# A minibinder against a DUF1643 domain-containing protein

The target is a DUF1643 domain-containing protein from Bacillales.

Target sequence: MFDSSSELDCKYRYLLKCDWDISLPKVTFVMLNPSVADTNICDPTLSRCINYAKKWGYGGINAVNLFAYISTDPKQLKKKTDPVGKLNDKYIIEAVEDSKLVVFAWGTEYGKLNNRNRKVVALLKTYKPHCLKKTKDGDPSHPLYLSKDLTPISY

Starting binder: MLKEMERLLEEIVDSLAGMGGYTKEEALRLFKRMARRAVEYYGVDVEEARKIYRRLRRELRRRLNQ

Predicted starting complex, target first:
Amino acid sequence: MFDSSSELDCKYRYLLKCDWDISLPKVTFVMLNPSVADTNICDPTLSRCINYAKKWGYGGINAVNLFAYISTDPKQLKKKTDPVGKLNDKYIIEAVEDSKLVVFAWGTEYGKLNNRNRKVVALLKTYKPHCLKKTKDGDPSHPLYLSKDLTPISY
Amino acid sequence: MLKEMERLLEEIVDSLAGMGGYTKEEALRLFKRMARRAVEYYGVDVEEARKIYRRLRRELRRRLNQ
């Protein structure tokens, strides 16, 4: 059963916040795109990001994405006219300005769609973004299958 | 370093011109803030940076009025 309002295009999620200690600074993670599972804190990717942030001494995360379009299958991004979402850059900037650390983690291949990765790298360059690891092609690795004990490195 | 900063600001103009959720004045204030950060980041001469900033601010304003 789907919402019958003009919110039929509620297929975008621009920001997910998770805070556990408001006295500590926050980390923004920039990932590829939200999936349906991301709306619950039980999502393995979000759990990994939260655990990294806790180990690094942070009190919360902001999860944002190169593309705000919700899809479990990143191949669907290529089929959408506007996978980014009209408000996405606004939410990305506001999340980063609310953070003391920015971590890129969008993985291989799909971030380059419509030069989106380059546009976000440029947009955020002066915030000195980090990543967990770089892939062979220079993409910031997705967090899910990495060591739990990584510290952020300059991207 | 001045040319690198200019290219970065051009990319920022492209992004801000297509951005939703901000008024024209909010987008211009954001550009000013981001340009200030870029001057610090690249450590460039302020007078040369001001010339580039004023040119690109006019370009952004023009695109926001389209």
């Amino acid at each position: 059963m789907f919402d019958s309002s003009s919110e039929l295009d509620c297929k975008y999620r621009y920001l997910l916040k998770c805070d556990w200690d408001i006295s500590l600074p926050k980390v923004t993670f920039v990932m590829l795109n939200p999936s349906v599972a991301d709306t619950n804190i039980c999502d393995p990717t979000l759990s990994r990001c939260i655990n990294y942030a806790k180990k690094w001494g942070y009190g919360g995360i902001n999860a944002v994405n190169l593309f705000a379009y919700i899809s479990t299958d990143p191949k669907q991004l290529k089929k959408k006219t506007d996978p980014v979402g009209k408000l996405n850059d606004k939410y990305i900037i506001e999340a980063v300005e609310d953070s003391k650390l920015v971590v890129f983690a969008w993985g291989t291949e799909y971030g380059k769609l419509n030069n989106r990765n380059r546009k976000v790298v440029a947009l955020l360059k002066t915030y000195k973004p980090h990543c967990l690891k770089k892939t062979k092609d220079g993409d910031p690795s997705h967090p899910l299958y990495l060591s739990k004990d990584l510290t952020p490195i300059s991207y | 370093m001045l040319k690198e900063m200019e290219r970065l600001l051009e990319e920022i103009v492209d992004s801000l011109a297509g951005m939703g959720g901000y008024t024209k004045e909010e987008a211009l204030r954001l550009f000013k803030r981001m340009a200030r950060r870029a001057v610090e980041y690249y450590g460039v001469d302020v007078e040369e940076a001001r010339k580039i900033y004023r040119r690109l601010r006019r370009e952004l304003r023009r695109r926001l009025n389209q």

All structures and binding effects described here are computed, and none is measured.

## G21Y/Y41R

With G21Y/Y41R, predicted affinity is far lower. In the parent sequence, the backbone of loop residue G21 hydrogen-bonds to target K90, while Y41 in helix 2 rests against target K125, T126 and K128. The variant has no reliable placement. Tyrosine may restrict the loop, or arginine may be repelled by the lysines. Neither replacement is kept.

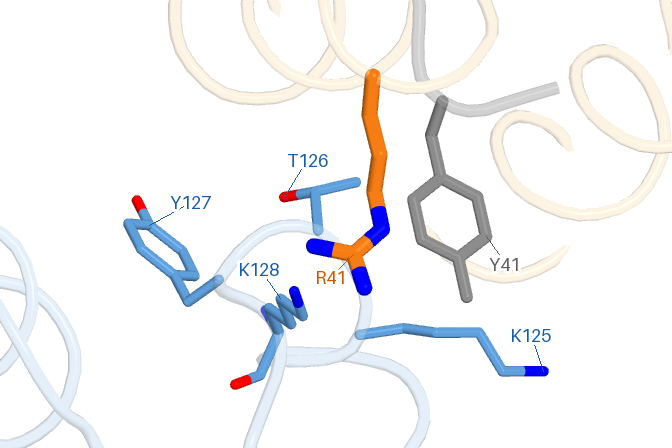
Y41R beside target K125, T126, Y127 and K128, with the old side chain gray, the new one orange and the target's residues blue. Here and below, any dashes link polar atoms that lie close in one sampled model; a bond that most other predictions lack is treated as absent in the text.

## L8N

Predicted affinity increases greatly with L8N. In binder helix 1, leucine lies against target A122 and K125, whereas asparagine hydrogen-bonds to the A122 backbone. Binder Y42 also comes to touch K125. A short amide probably suits this site because it can satisfy an exposed backbone group. This variant becomes the parent sequence.

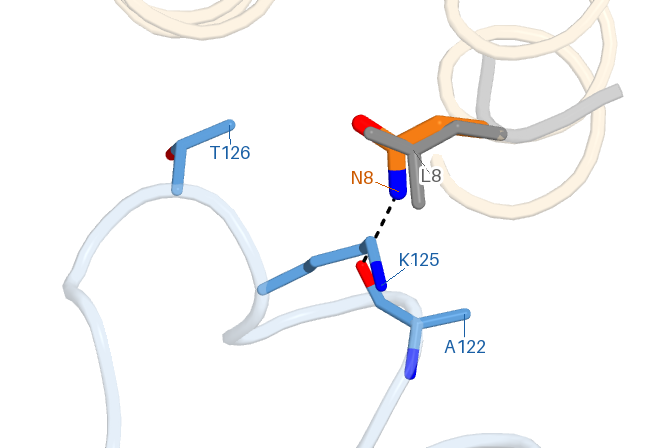
L8N with target A122, K125 and T126.

## S15M/M34F/E48A

The modelled interface improves with S15M/M34F/E48A. In helix 1, serine only grazes target D89 and L123, but methionine reaches K119 and L123. In helix 2, M34 skims target L123 and Y127, while phenylalanine settles against I93 and L123. Position 48, in helix 3, makes no lasting contact either way.

Binder R37 adds packing against target T126, while the binder's M19–K90 and Y42–K125 contacts and Y22–E94 hydrogen bond to the target disappear. Better filling of a hydrophobic patch is a plausible explanation, though no replacement is isolated. All three are carried forward.

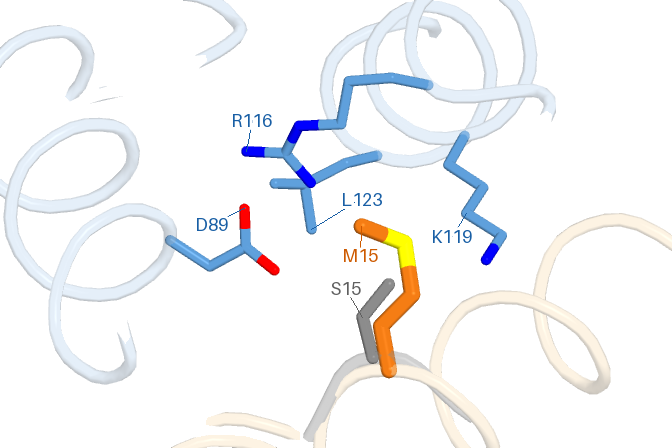
S15M with target D89, R116, K119 and L123.

## I52V/R63L

I52V/R63L is predicted to be neutral. Both positions lie in binder helix 3, and neither engages the target before or after. The parent sequence stays.

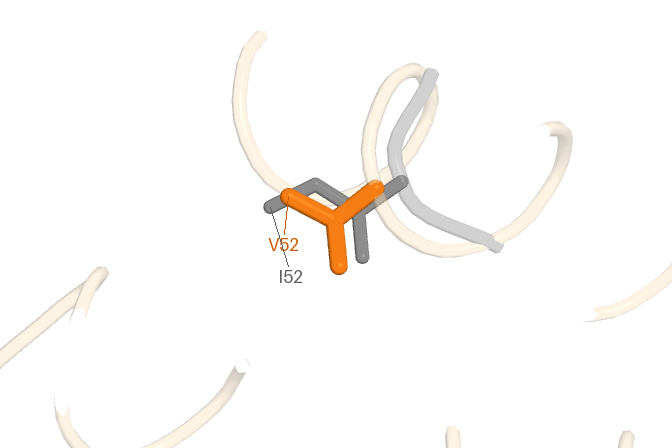
I52V, with no target residue close enough to draw.

## R33K/R37Y

For R33K/R37Y, predicted affinity decreases sharply. In helix 2 of the parent sequence, R33 forms a salt bridge with target E97, and R37 hydrogen-bonds to target T126, including its backbone, while lying along T126 and Y127. The variant cannot be placed confidently. Lysine keeps the charge, but tyrosine cannot reproduce arginine's array of hydrogen-bond donors, which may be the greater loss. Both are discarded.

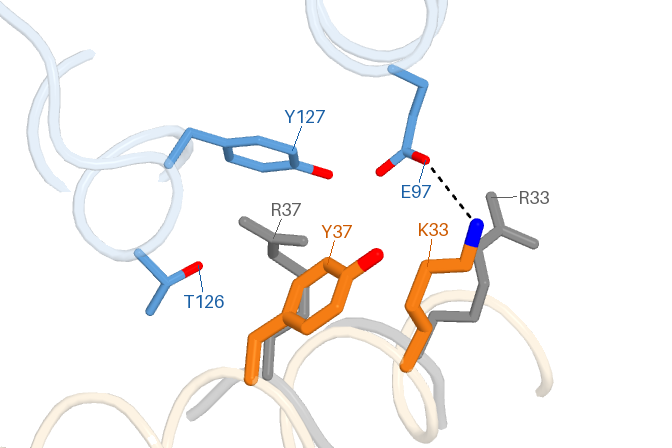
R37Y and R33K with target E97, T126 and Y127.

## G20D/F34G/R37F

G20D/F34G/R37F is predicted to be strongly deleterious. The parent sequence has a backbone-to-backbone hydrogen bond from loop residue G20 to target K86, the F34 ring against I93 and L123, and R37 bonded to T126. No dependable binding mode emerges for the variant, which is dropped. Glycine removes the ring and may weaken helix 2, and phenylalanine lacks arginine's donors, so several causes are possible.

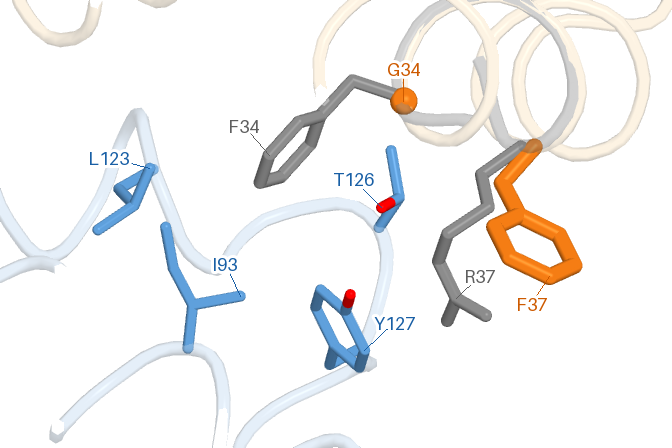
R37F and F34G, laid onto the parent sequence's pose, with target I93, L123, T126 and Y127.

## E11R/F34Y

Predicted affinity is much lower with E11R/F34Y. In the parent sequence, E11 of helix 1 touches target A122, and F34 covers I93 and L123. The variant's position is uncertain, but it brings positive charge near a basic target helix and a hydroxyl to a hydrophobic patch, and either could be costly. Neither is retained.

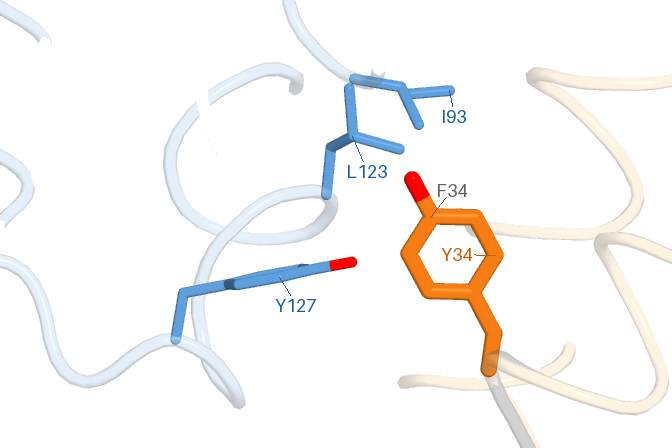
F34Y, laid onto the parent sequence's pose, with target I93, L123 and Y127.

## K32R/A49G/I52V

K32R/A49G/I52V leaves predicted affinity essentially unchanged. Binder position 32 in helix 2 and positions 49 and 52 in helix 3 make no persistent target contact with either set of side chains. The parent sequence is unaltered.

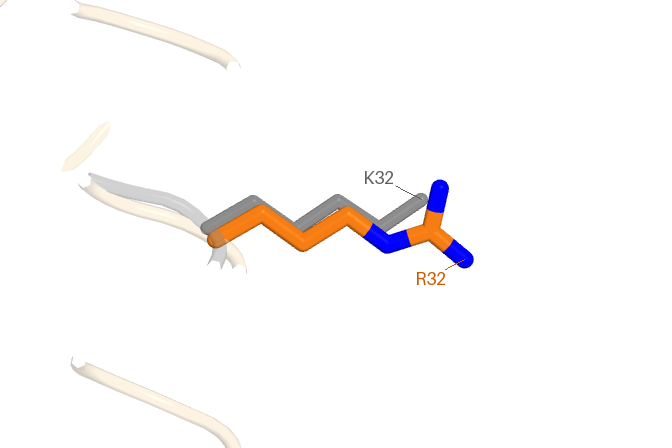
K32R, with no target residue within drawing distance.

## L30T/F34Y

The modelled interface deteriorates badly with L30T/F34Y. In helix 2, threonine preserves leucine's contact with target I93, but Y34 leaves I93 and L123 for T126 and Y127. Binder E4 gains a salt bridge to target K125 and binder I12 meets L123, while G21 loses its hydrogen bond to target K90. The shift suggests that the hydroxyl fits poorly where phenylalanine sits, although L30T may contribute. The variant is set aside.

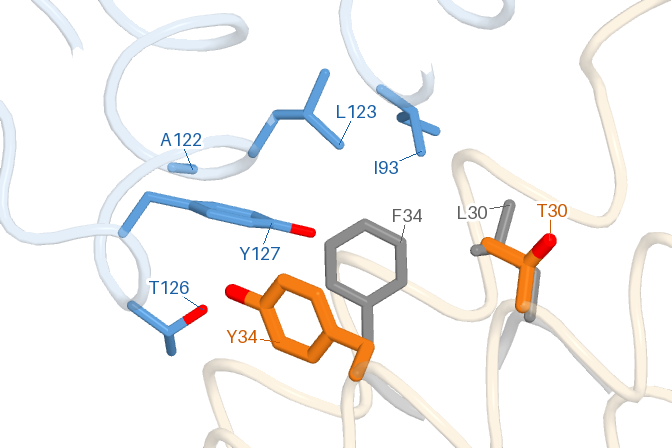
F34Y and L30T with target I93, A122, L123, T126 and Y127.

## F34Y/A38P

F34Y/A38P is predicted to be severely damaging. In the parent sequence, F34 lies against target I93 and L123, and A38 just brushes T126. The variant finds no convincing position and is not kept. Besides any cost of the tyrosine, proline probably distorts helix 2 right beside binder R37.

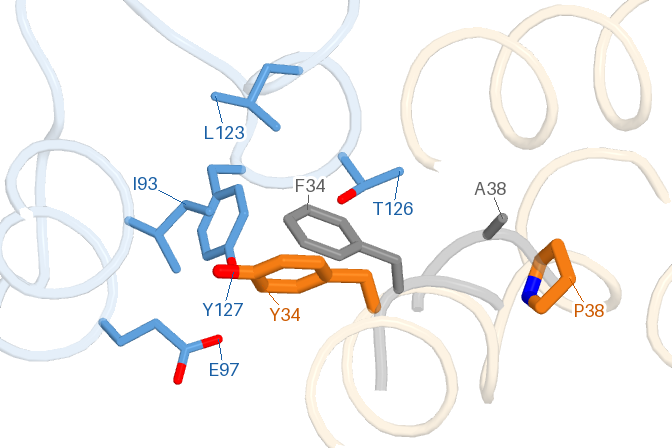
F34Y and A38P, laid onto the parent sequence's pose, with target I93, E97, L123, T126 and Y127.

## A27K/R50E

Predicted affinity is higher with A27K/R50E. Neither position 27 in helix 2 nor position 50 in helix 3 holds a target contact before or after, and binder L30 loses its contact with target I93. The contacts do not explain the gain. Both replacements enter the parent sequence.

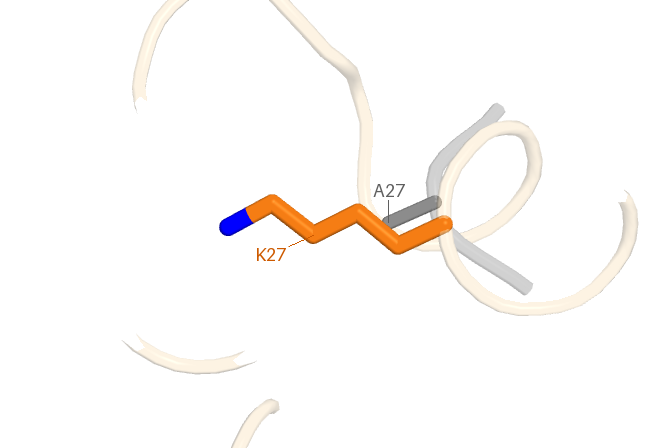
A27K, with no target residue near enough to show.

## G20N

G20N is predicted to be tolerated, without real gain. The loop glycine's backbone hydrogen bond to target K86 gives way to asparagine resting against the same residue, perhaps an even exchange. The parent sequence keeps glycine.

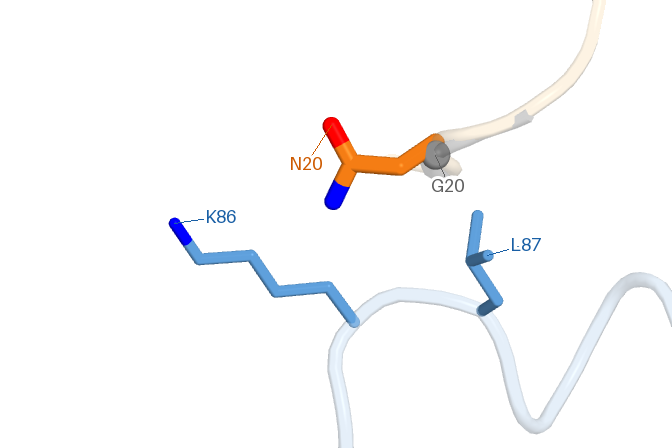
G20N with target K86 and L87.

## I12Y

With I12Y, predicted affinity decreases steeply. In helix 1, isoleucine makes only glancing contact with target A122 and L123, whereas tyrosine presses against L123 and hydrogen-bonds to its backbone. Binder L30 regains target I93, but F34 loses L123. The bulky ring appears to compete with F34, at a cost its hydrogen bond does not repay. Isoleucine stays.

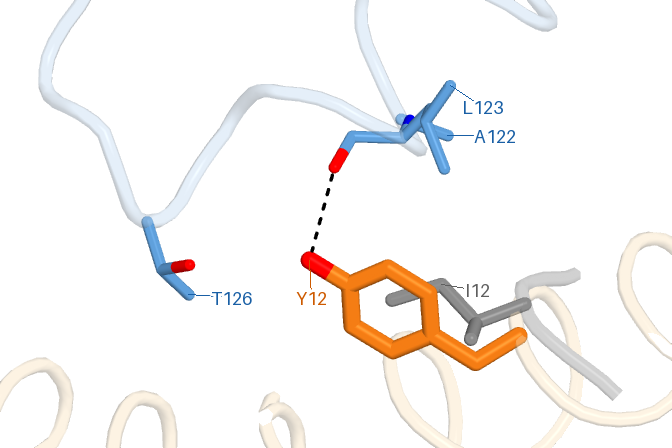
I12Y with target A122, L123 and T126.

## A38S

A38S makes little difference to predicted affinity. Alanine and serine both sit at the margin of target T126, so this helix 2 position seems to accept either small side chain. The replacement is not adopted.

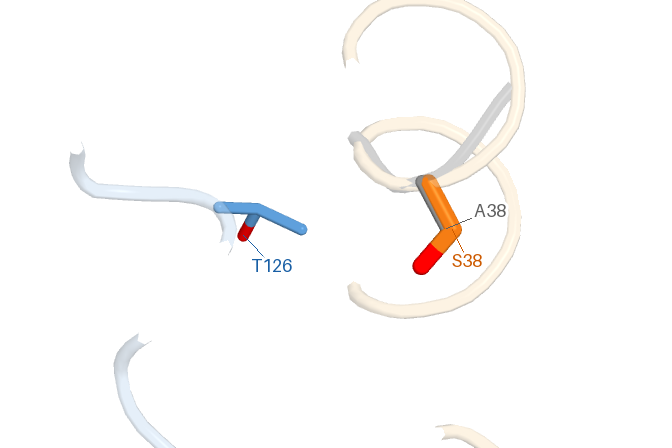
A38S with target T126.

## G21V/R37M

G21V/R37M is predicted to be highly deleterious. Valine touches target L87 and K90 but lacks glycine's backbone hydrogen bond to K90. Methionine still lies along target T126 and Y127, without arginine's hydrogen bonds. Binder M19 and F34 also lose target I93, and G20 loses its bond to K86. Nonpolar contact apparently cannot substitute for these polar anchors, though the two effects cannot be separated. Neither replacement is kept.

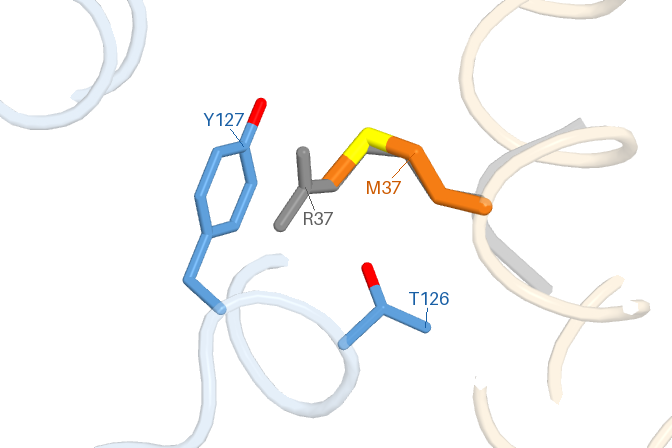
R37M with target T126 and Y127.

## G20N/R33N/R37E

The modelled interface deteriorates greatly with G20N/R33N/R37E, and the variant has no trustworthy placement. In the parent sequence, G20 bonds to target K86, R33 now only skirts E97, and R37 bonds to T126. Because G20N alone is predicted to be neutral and R33 makes so little contact, R37E is the likeliest cause: glutamate cannot donate a hydrogen bond to the T126 backbone. The parent sequence stands.

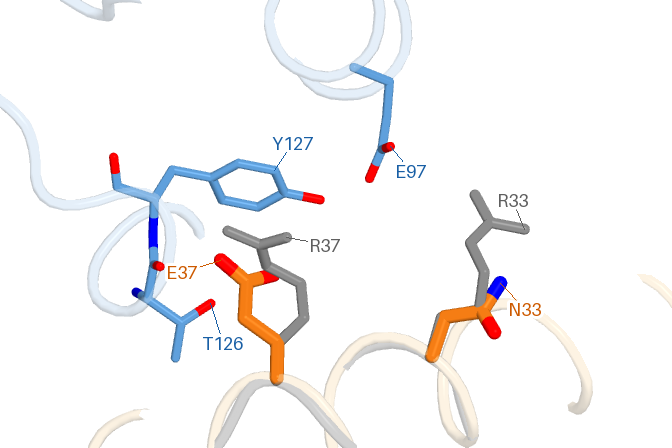
R37E and R33N, laid onto the parent sequence's pose, with target E97, T126 and Y127.

## What this target wants from a binder

The best design carries L8N/S15M/A27K/M34F/E48A/R50E. Its interface is confidently modelled, and its predicted affinity is far higher than that of the starting binder.

Final binder: MLKEMERNLEEIVDMLAGMGGYTKEEKLRLFKRFARRAVEYYGVDVEAAEKIYRRLRRELRRRLNQ

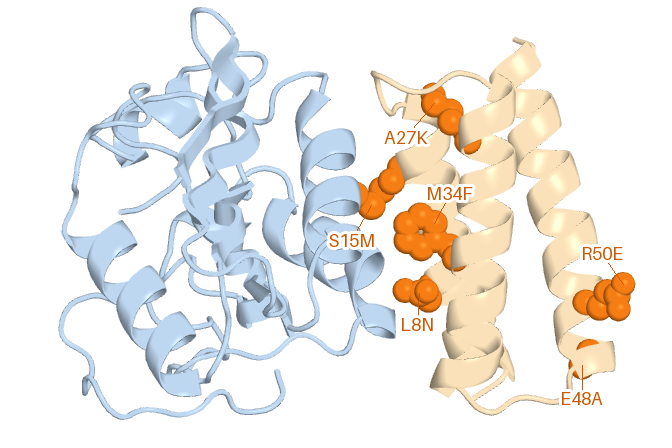
The final complex, with the target pale blue, the binder pale orange and the side chains that differ from the start as orange spheres.

The predictions favor a hydrophobic center, with binder M15, M19 and F34 covering target I93 and L123, surrounded by polar anchors. A short amide at binder position 8 bonds to the target's A122 backbone, arginine at 37 bonds to T126, and E11 forms a salt bridge with target R118 in the final model. Loop glycines 20 and 21 offer their backbones to target K86 and K90, although 20 tolerates asparagine. Binder Y22 lies against K90, and Y41 against target K125, T126 and K128.

The predictions disfavor tyrosine at binder position 12. They also argue against replacing G21, F34 or R37, or placing proline at 38 or arginine at 11 or 41, though these changes appear only in combinations. Helix 3 makes no steady target contact at the positions tried and looks the most accommodating.